The target is a bacterial DsrE/DsrF/DsrH-like protein.

Target sequence: MKNSILIFTTLFSFICGTQQLQAQDFNTTKNNYLILSKNIQQLKPVLLTAQSLATEDGINYGDFYVIICGKTVKDIPNNTEFKTLLEEAKFLNIKVFVCGISLKKFNITPKQLPDSIVVTENGILYGFQLTKNGFLTLTI

Starting antibody Fv, numbered sequentially along each chain: VH: QVQLQQSGPELVRPGVSVKISCKGSGYNFSHSPIHWVKQSHAESLEWIGVIFTSTLIINYNQKFKDKATMTVDISSSTAYLELARLTSEDSAIYYCARLILSDSSEDYWGQGTLVTVSS VL: DIVMTQTPKFLLVSAGDKVTITCKASQSVEDRLTWYQQKPGQSPKLLIYYATNRAAGVPDRFTGSGYGTDFTFTISTVQAEDLAVYFCQQFFGMSITFGGGTKVEIK

Modelled complex:
């Protein structure tokens, strides 16, 4: 009951948000992965990579996150091929985030995005937060 | 109009294999996953697995990994389910389905293929 | 493996009755739960996706609720055409499992 530091840490890590970081929910004994990309065409090879890592890691396979930033966000609305890949990503338990700064810069509203996409205010900041929590990180 | 047309009923002896087809039309086949579902009786639906036609990733239900083989032929827009070393436990209706598990309010199912294994 | 426990297994009701079906997951599936209707001799048909959203063309009498482990499906005023087997289905964790089904008959 007297764990004010633990309670504060839990609340700070976005535990309440469905798509926000809750650092205390990450299993640090598993391999967690992060891809930062400025090209939505990369999602297909990312899905292939995630499946291979899940097979390789077995019970040690953790979370796999993708953060999309940059002008590529303009190609997301009404993109049937990308939406299909997002469905596959969801089945593979891959969470796909889009940078809110990029959305604002390119005049894309969150309502124009498929429902499975999570908007993070600052994708670069979130990327660092995940890396600090032990995510194995690549930029592509 | 989206359609999934399955091959006709199979009556087979124990120990042989059967290969069921599922032809998709009315949509871009290479952009949609195909699920296979077994129905042994009215109150028993079992997921066999999914093949993602875009990436060719295959996920099997562990129960079926030694029984079922899922493949696709993109050029003919056809998915296949092969069932090996059939026993009476394999007698069922087998469905292919295009399940849309996220942003869509529609799913599409084949008509089902009855497989009967008799000695 | 996420086990879906669906109750009841059977309902015999009159037209106009309220039908309530529940599914309990062995672990949280968040809102990744789907409800299907299967009429005799037909393929399954999507009714509710993401626990609460009605599929295209599904009448308002069909509703779903729940999150995590406990899910409820309701037919507010059952009609003769609703005679079917109803299934819940989870799609969390790179697998799909169905509930055991609920057979609804109309007297």
């Amino acid at each position: 009951m007297k764990n004010s530091i633990l309670i504060f840490t839990t609340l700070f890590s976005f535990i309440c948000g469905t798509q926000q970081l809750q650092a205390q929910d990450f299993n640090t004994t598993k391999n967690n992965y992060l891809i930062l990309s400025k090209n939505i065409q990369q999602l297909k090879p990312v899905l292939l990579t995630a499946q291979s890592l899940a097979t390789e890691d077995g019970i040690n396979y953790g979370d796999f996150y993708v953060i999309i930033c940059g002008k590529t966000v303009k190609d997301i609305p009404n993109n049937t091929e990308f939406k299909t890949l997002l469905e596959e990503a969801k089945f593979l338990n891959i969470k796909v985030f889009v940078c809110g700064i990029s959305l604002k810069k390119f005049n894309i509203t969150p309502k124009q995005l498929p429902d499975s996409i999570v908007v993070t205010e600052n994708g670069i900041l979130y990327g660092f937060q995940l890396t600090k929590n032990g995510f194995l990180t690549l930029t592509i | 109009q989206v359609q999934l047309q399955q091959s006709g009923p199979e009556l087979v002896r124990p120990g042989v294999s059967v290969k069921i087809s599922c032809k998709g039309s009315g949509y871009n086949f290479s952009h949609s996953p195909i699920h296979w579902v077994k129905q042994s009786h009215a109150e028993s639906l079992e997921w066999i697995g999914v093949i993602f036609t875009s990436t060719l990733i295959i996920n099997y239900n562990q129960k079926f990994k030694d029984k079922a083989t899922m493949t696709v032929d993109i050029s003919s827009s056809t998915a296949y389910l092969e069932l090996a070393r059939l026993t009476s436990e394999d007698s069922a209706i087998y469905y292919c389905a295009r399940l849309i598990l996220s942003d869509s309010s529609e799913d599409y199912w084949g008509q089902g293929t009855l497989v009967t294994v008799s000695s | 493996d996420i086990v879906m426990t669906q109750t009841p297994k059977f309902l015999l009701v009159s037209a106009g009755d309220k039908v309530t079906i529940t599914c309990k997951a062995s672990q949280s599936v968040e809102d990744r739960l789907t409800w299907y209707q299967q009429k005799p001799g037909q393929s399954p048909k999507l009714l509710i996706y993401y626990a609460t959203n009605r599929a295209a063309g599904v009448p308002d009498r069909f509703t779903g609720s729940g999150y995590g482990t406990d899910f409820t499906f309701t037919i507010s005023t059952v009609q003769a055409e609703d005679l079917a087997v109803y299934f819940c289905q989870q799609f969390f964790g790179m697998s799909i499992t169905f509930g055991g089904g609920t057979k609804v008959e109309i007297k």

All structures and effects on binding described here come from a structure prediction model, and none from an experiment.

Design 1 introduces heavy H31N/S102P and ranks lower than the starting antibody, which remains the incumbent. Originally, heavy H31 rests against target T84 and makes a backbone hydrogen bond to it, while heavy S102 lies against target E87. The model cannot place the variant reliably, so its contacts are unknown. Proline may distort CDR-H3, but either substitution could be responsible.

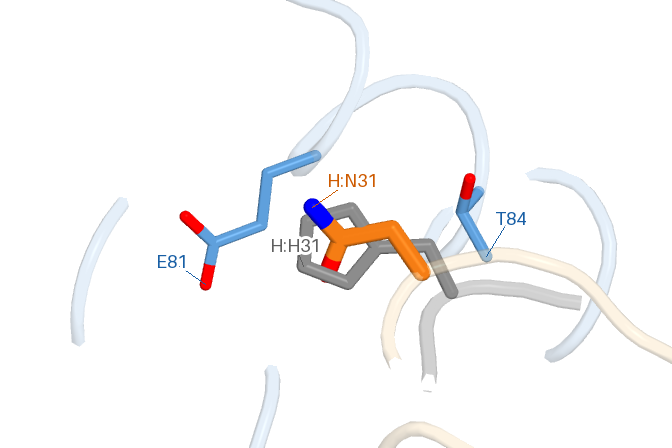
Heavy H31N beside target E81 and T84, with the old side chain gray, the new one orange and target residues blue. Each close-up shows one of several predicted models, with close polar atoms joined by dashes; the description keeps to bonds found in a majority of the models.

Design 2, heavy S54I/I58T/S104G with light Y50F, is inferior by the score. Heavy I54 keeps the backbone hydrogen bond to target K44 and fits against K44, T84 and L85, but loses serine's bond to target E88. Light F50 gives up both tyrosine's hydrogen bond and its packing with target K90. Heavy positions 58 and 104 have little or no target contact before or after. Removing two bonding hydroxyls plausibly costs more than the added packing returns, although contacts also shift elsewhere.

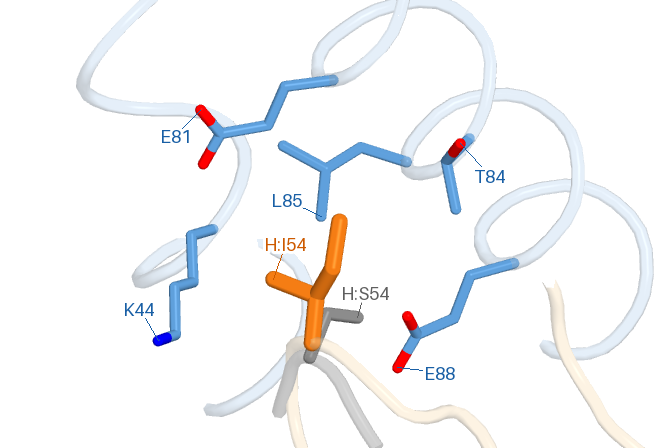
Heavy S54I with target K44, E81, T84, L85 and E88.

Design 3 pairs heavy V50M with light S95M and is less likely to bind, by the model. In the incumbent, heavy V50 sits against target F91 and light S95 just grazes it. Two long methionines may crowd that ring, but the variant's placement is too uncertain to tell.

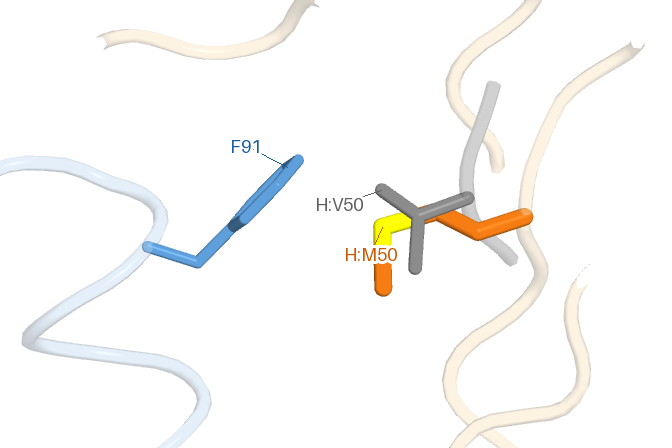
Heavy V50M beside target F91.

Design 4 carries heavy F52Y alone and ranks far lower. Heavy F52, in CDR-H2, lies against target E88 and F91, and with tyrosine there is no dependable binding arrangement. Since the only addition is a hydroxyl, the site probably lacks either room or a hydrogen-bond partner at the ring's tip.

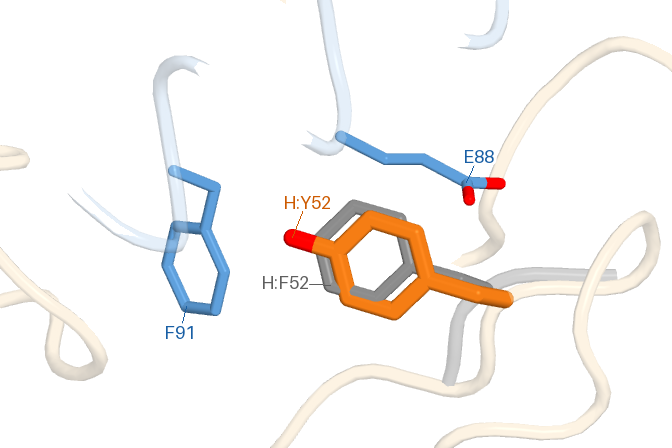
Heavy F52Y beside target E88 and F91.

Design 5 combines heavy F52Y/S102D/D103E with light R32Y and is far inferior by the score. In the incumbent, heavy S102 touches target E87, heavy D103 touches target K83 near D115, and light R32 hydrogen-bonds to target N93 and the K90 backbone. The new contacts cannot be assigned. An extra acid near target E87 could be repelled, but heavy F52Y already causes a large drop alone, so little follows about the others.

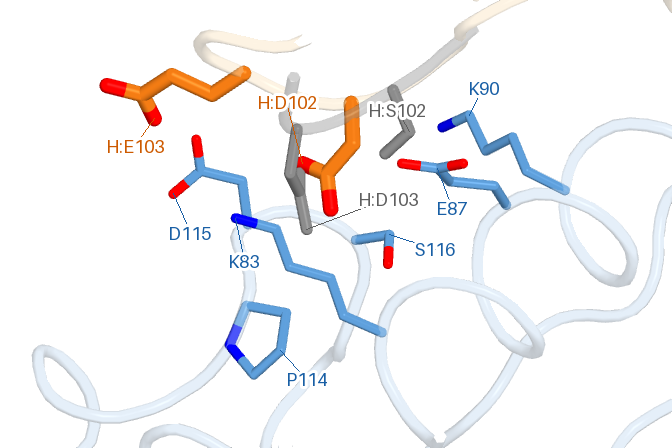
Heavy S102D/D103E with target K83, E87, K90, P114, D115 and S116.

With heavy S102K and light S95L, design 6 is much less likely to bind, by the model. Both substitutions enlarge a serine, one against target E87 and the other at the edge of target F91. Lysine might be expected to pair with the glutamate, yet no reliable complex emerges. One or both sites may be short of space.

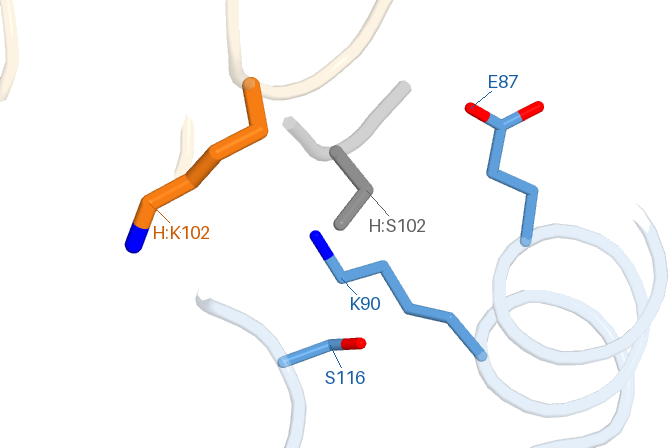
Heavy S102K with target E87, K90 and S116.

Design 7, heavy F52N/S102K, ranks far lower. It removes the ring that meets target E88 and F91 and again puts lysine near target E87. The model finds no convincing placement, and the two effects cannot be separated.

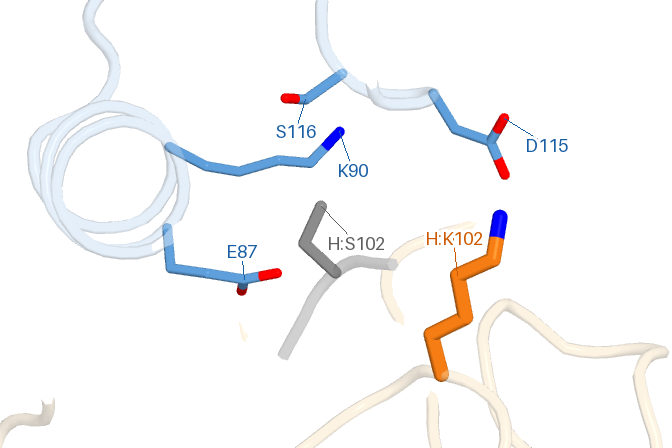
Heavy S102K, overlaid on the incumbent's pose, with target E87, K90, D115 and S116.

Design 8 makes the single substitution heavy F52V and is far inferior by the score. Its position on the target is uncertain. Valine is hydrophobic but short and branched, and probably cannot span target E88 and F91 as the flat ring does. Hydrophobicity alone seems insufficient here.

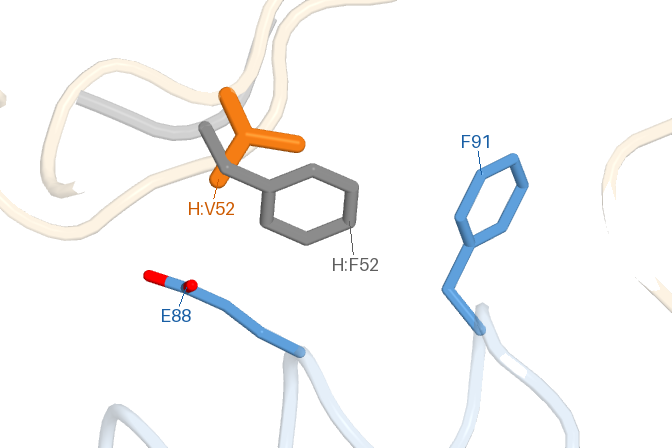
Heavy F52V beside target E88 and F91.

Design 9 makes the single substitution light M94R and ranks higher. Methionine at this CDR-L3 position rests against target F91 and L92. Arginine keeps the L92 contact and hydrogen-bonds to target Q51, while its backbone bonds to that of target F91. Heavy H35 also takes over from heavy N59 in touching that ring. Arginine probably suits the site because its long stem preserves nonpolar contact while its tip reaches a polar partner. This design becomes the incumbent.

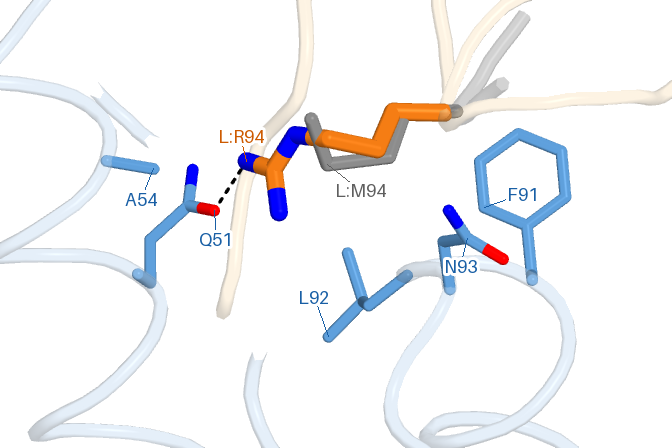
Light M94R with target Q51, A54, F91, L92 and N93.

Design 10 adds heavy S54H/T55H/I58Q/D103Y and is much less likely to bind, by the model. In the new incumbent, heavy S54 and T55 both hydrogen-bond to target E88, heavy I58 has a backbone bond to target Q51, and heavy D103 forms a salt bridge with target K83. The variant has no trustworthy geometry. Bulky histidines may fit poorly where two small hydroxyl residues hold the glutamate, and tyrosine cannot keep the salt bridge.

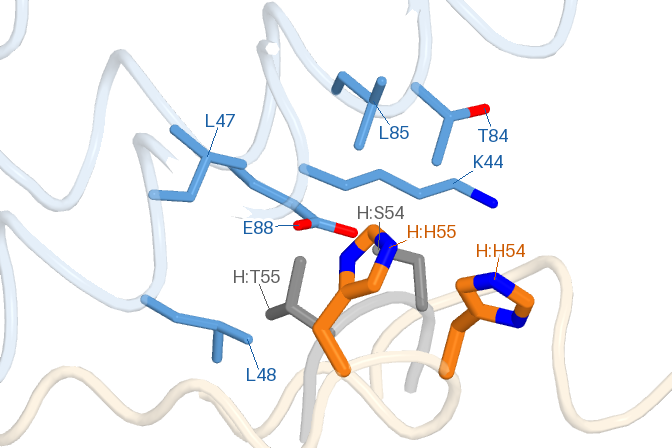
Heavy S54H/T55H with target K44, L47, L48, T84, L85 and E88.

Design 11, heavy F52N on its own, ranks far lower. No reliable complex is predicted, and a small polar amide presumably cannot replace the ring's broad contact with target E88 and F91. Together with tyrosine and valine, this suggests that both the shape and the nonpolar character of phenylalanine matter.

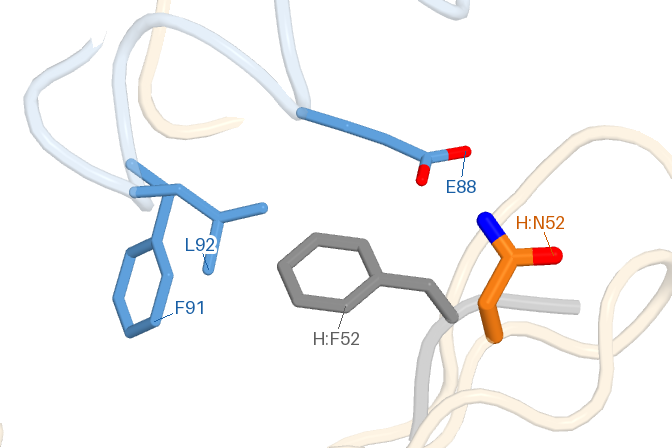
Heavy F52N, overlaid on the incumbent's pose, with target E88, F91 and L92.

Design 12 joins heavy F52I/N59Q/S102F to light R94I and is far inferior by the score. Besides removing the heavy F52 ring, it alters heavy N59 and light R94, both hydrogen-bonded to target Q51, and heavy S102, bonded to target E87. The resulting contacts are unresolved. Loss of the ring is a likely contributor, given the single substitutions there.

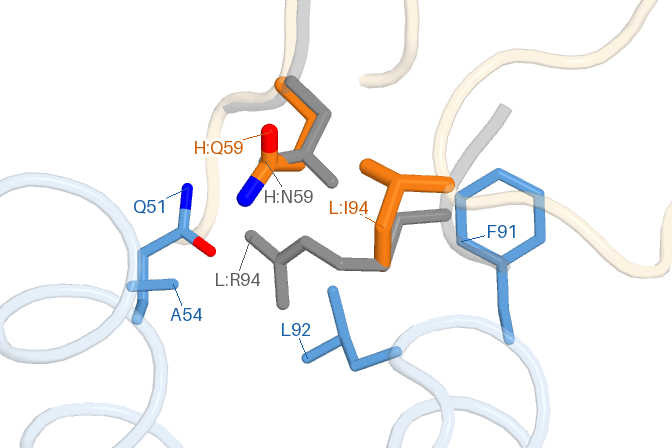
Light R94I and heavy N59Q, overlaid on the incumbent's pose, with target Q51, A54, F91 and L92.

Design 13 joins heavy H31L/D103K/S104D to light G93N and is superior by the score. Heavy H31 only skims target T80 and T84 in the incumbent, whereas leucine settles against target E81 and T84, with a backbone hydrogen bond to the latter. Light N93 turns glycine's glancing contact into packing with target N93.

In CDR-H3, the salt bridge to target K83 passes from heavy position 103 to 104, which previously had no stable contact. Heavy D103 sat close to the target acids E87 and D115, and its lysine replacement merely brushes D115. Moving the acid plausibly keeps the attraction while easing repulsion. Target E87 also gains contact with heavy L101 and a hydrogen bond from heavy S105. No substitution can be credited alone, and all four pass into the new incumbent.

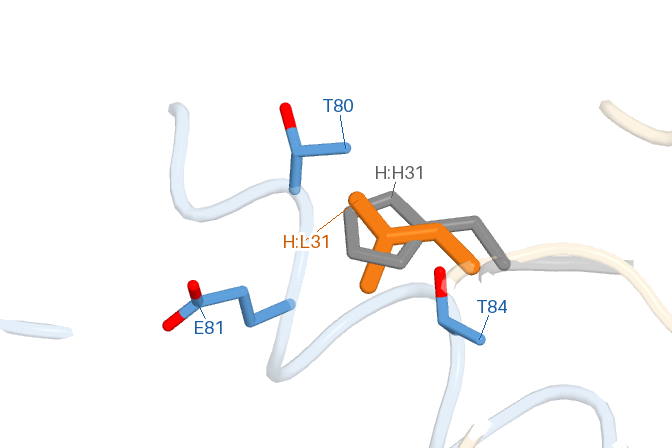
Heavy H31L with target T80, E81 and T84.

Design 14, heavy T55P/D104F, ranks far lower. Proline removes the hydroxyl that bonds to target E88 and may bend CDR-H2, while phenylalanine removes the charge paired with target K83. Either loss could explain why the model no longer settles on a placement.

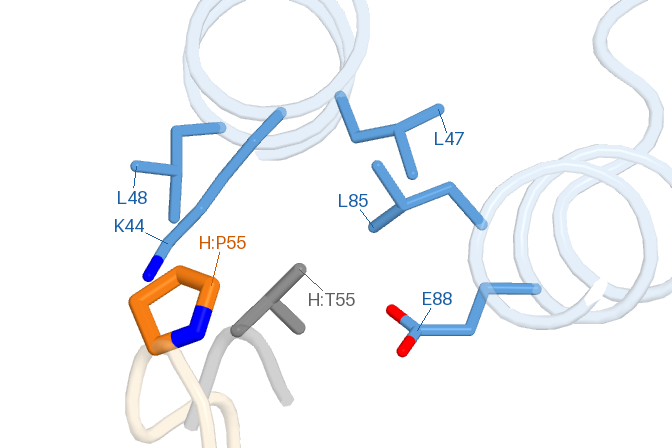
Heavy T55P, overlaid on the incumbent's pose, with target K44, L47, L48, L85 and E88.

With heavy F52H/L101E, design 15 is much less likely to bind, by the model. Histidine still meets target E88 and F91. Glutamate keeps leucine's contact with target F91 but loses that with E87, which also loses its bond from heavy S105. Much of the contact pattern survives, so the cost may lie in surrounding a hydrophobic ring with polar groups and bringing an acid toward target E87.

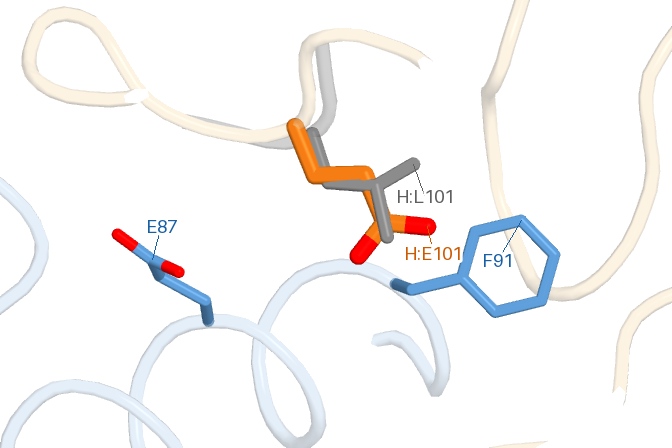
Heavy L101E beside target E87 and F91.

Design 16 pairs heavy L31R with light N93Y and ranks about level with the incumbent. Heavy R31 touches target T80 instead of E81 and T84. Light Y93 keeps target N93 and adds K90, but that lysine loses its packing with light Y50 and its backbone bond to light R32. Gains and losses may cancel, and neither substitution is kept.

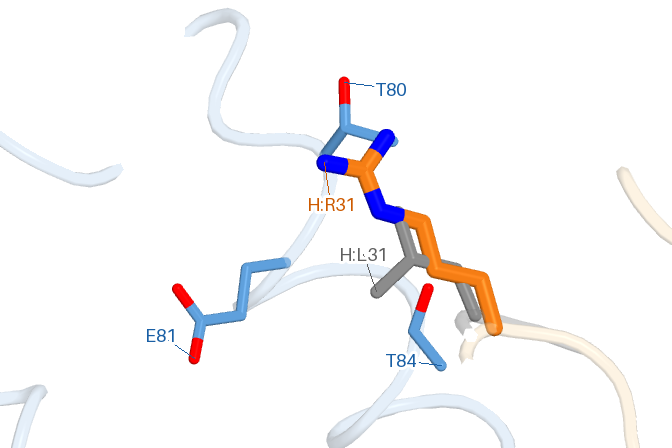
Heavy L31R with target T80, E81 and T84.

Design 17 pairs heavy P33N with light R32Y and is more likely to bind, by the model. Heavy P33 grazes target E87, and asparagine has no consistent contact. Light Y32 stays against target K90 but loses arginine's bond to its backbone. Elsewhere, heavy K103 and D104 gain backbone hydrogen bonds to target D115 and K83 respectively, while heavy L101 and S105 let go of target E87. Removing a positive charge beside a lysine may help, as may freeing the backbone from proline, but the contacts do not settle the cause. Both substitutions are kept.

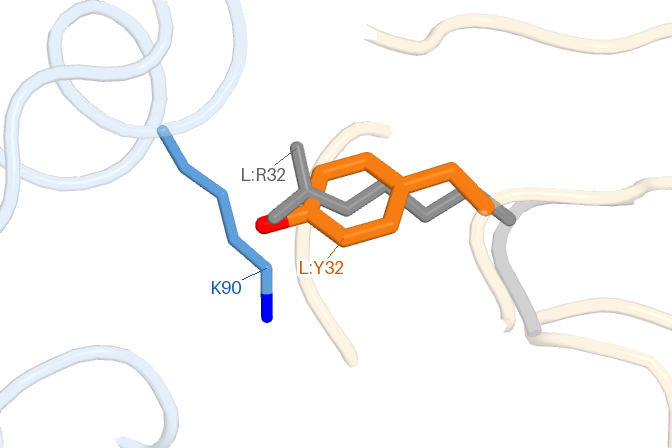
Light R32Y beside target K90.

Design 17 is the best overall. It carries heavy H31L/P33N/D103K/S104D and light R32Y/G93N/M94R, ranks far higher than the start, and has a confidently predicted interface.

Final sequence: VH: QVQLQQSGPELVRPGVSVKISCKGSGYNFSLSNIHWVKQSHAESLEWIGVIFTSTLIINYNQKFKDKATMTVDISSSTAYLELARLTSEDSAIYYCARLILSKDSEDYWGQGTLVTVSS VL: DIVMTQTPKFLLVSAGDKVTITCKASQSVEDYLTWYQQKPGQSPKLLIYYATNRAAGVPDRFTGSGYGTDFTFTISTVQAEDLAVYFCQQFFNRSITFGGGTKVEIK

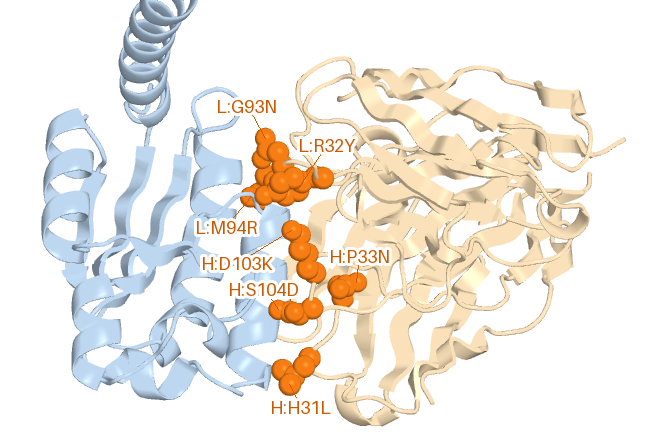
The final complex, with the target pale blue, the binder pale orange and side chains that differ from the start as orange spheres.

The predictions favor a largely nonpolar pocket around target F91, built from heavy H35, W47, V50, F52 and L101 and light I96. Phenylalanine at heavy 52 is the clearest requirement. Nearby, heavy I57 covers target L47, L48 and Q51. Around this core, the preferred designs keep small hydroxyl residues at heavy 54 and 55 for target E88 and at heavy 102 for target E87. Arginine at light 94, the only gain shown in isolation, joins heavy N59 and the heavy I58 backbone in bonding to target Q51.

On the evidence of combined substitutions, the predictions also favor tyrosines at light 32 and 50 against target K90, lysine at heavy 103 near target D115, and aspartate at heavy 104 near target K83. Heavy 31 and light 93 appear more permissive. Above all, the model disfavors replacing heavy F52. With less certainty, it argues against crowding the pocket or putting an acid in it, and against bulky residues or proline at heavy 54, 55 and 102.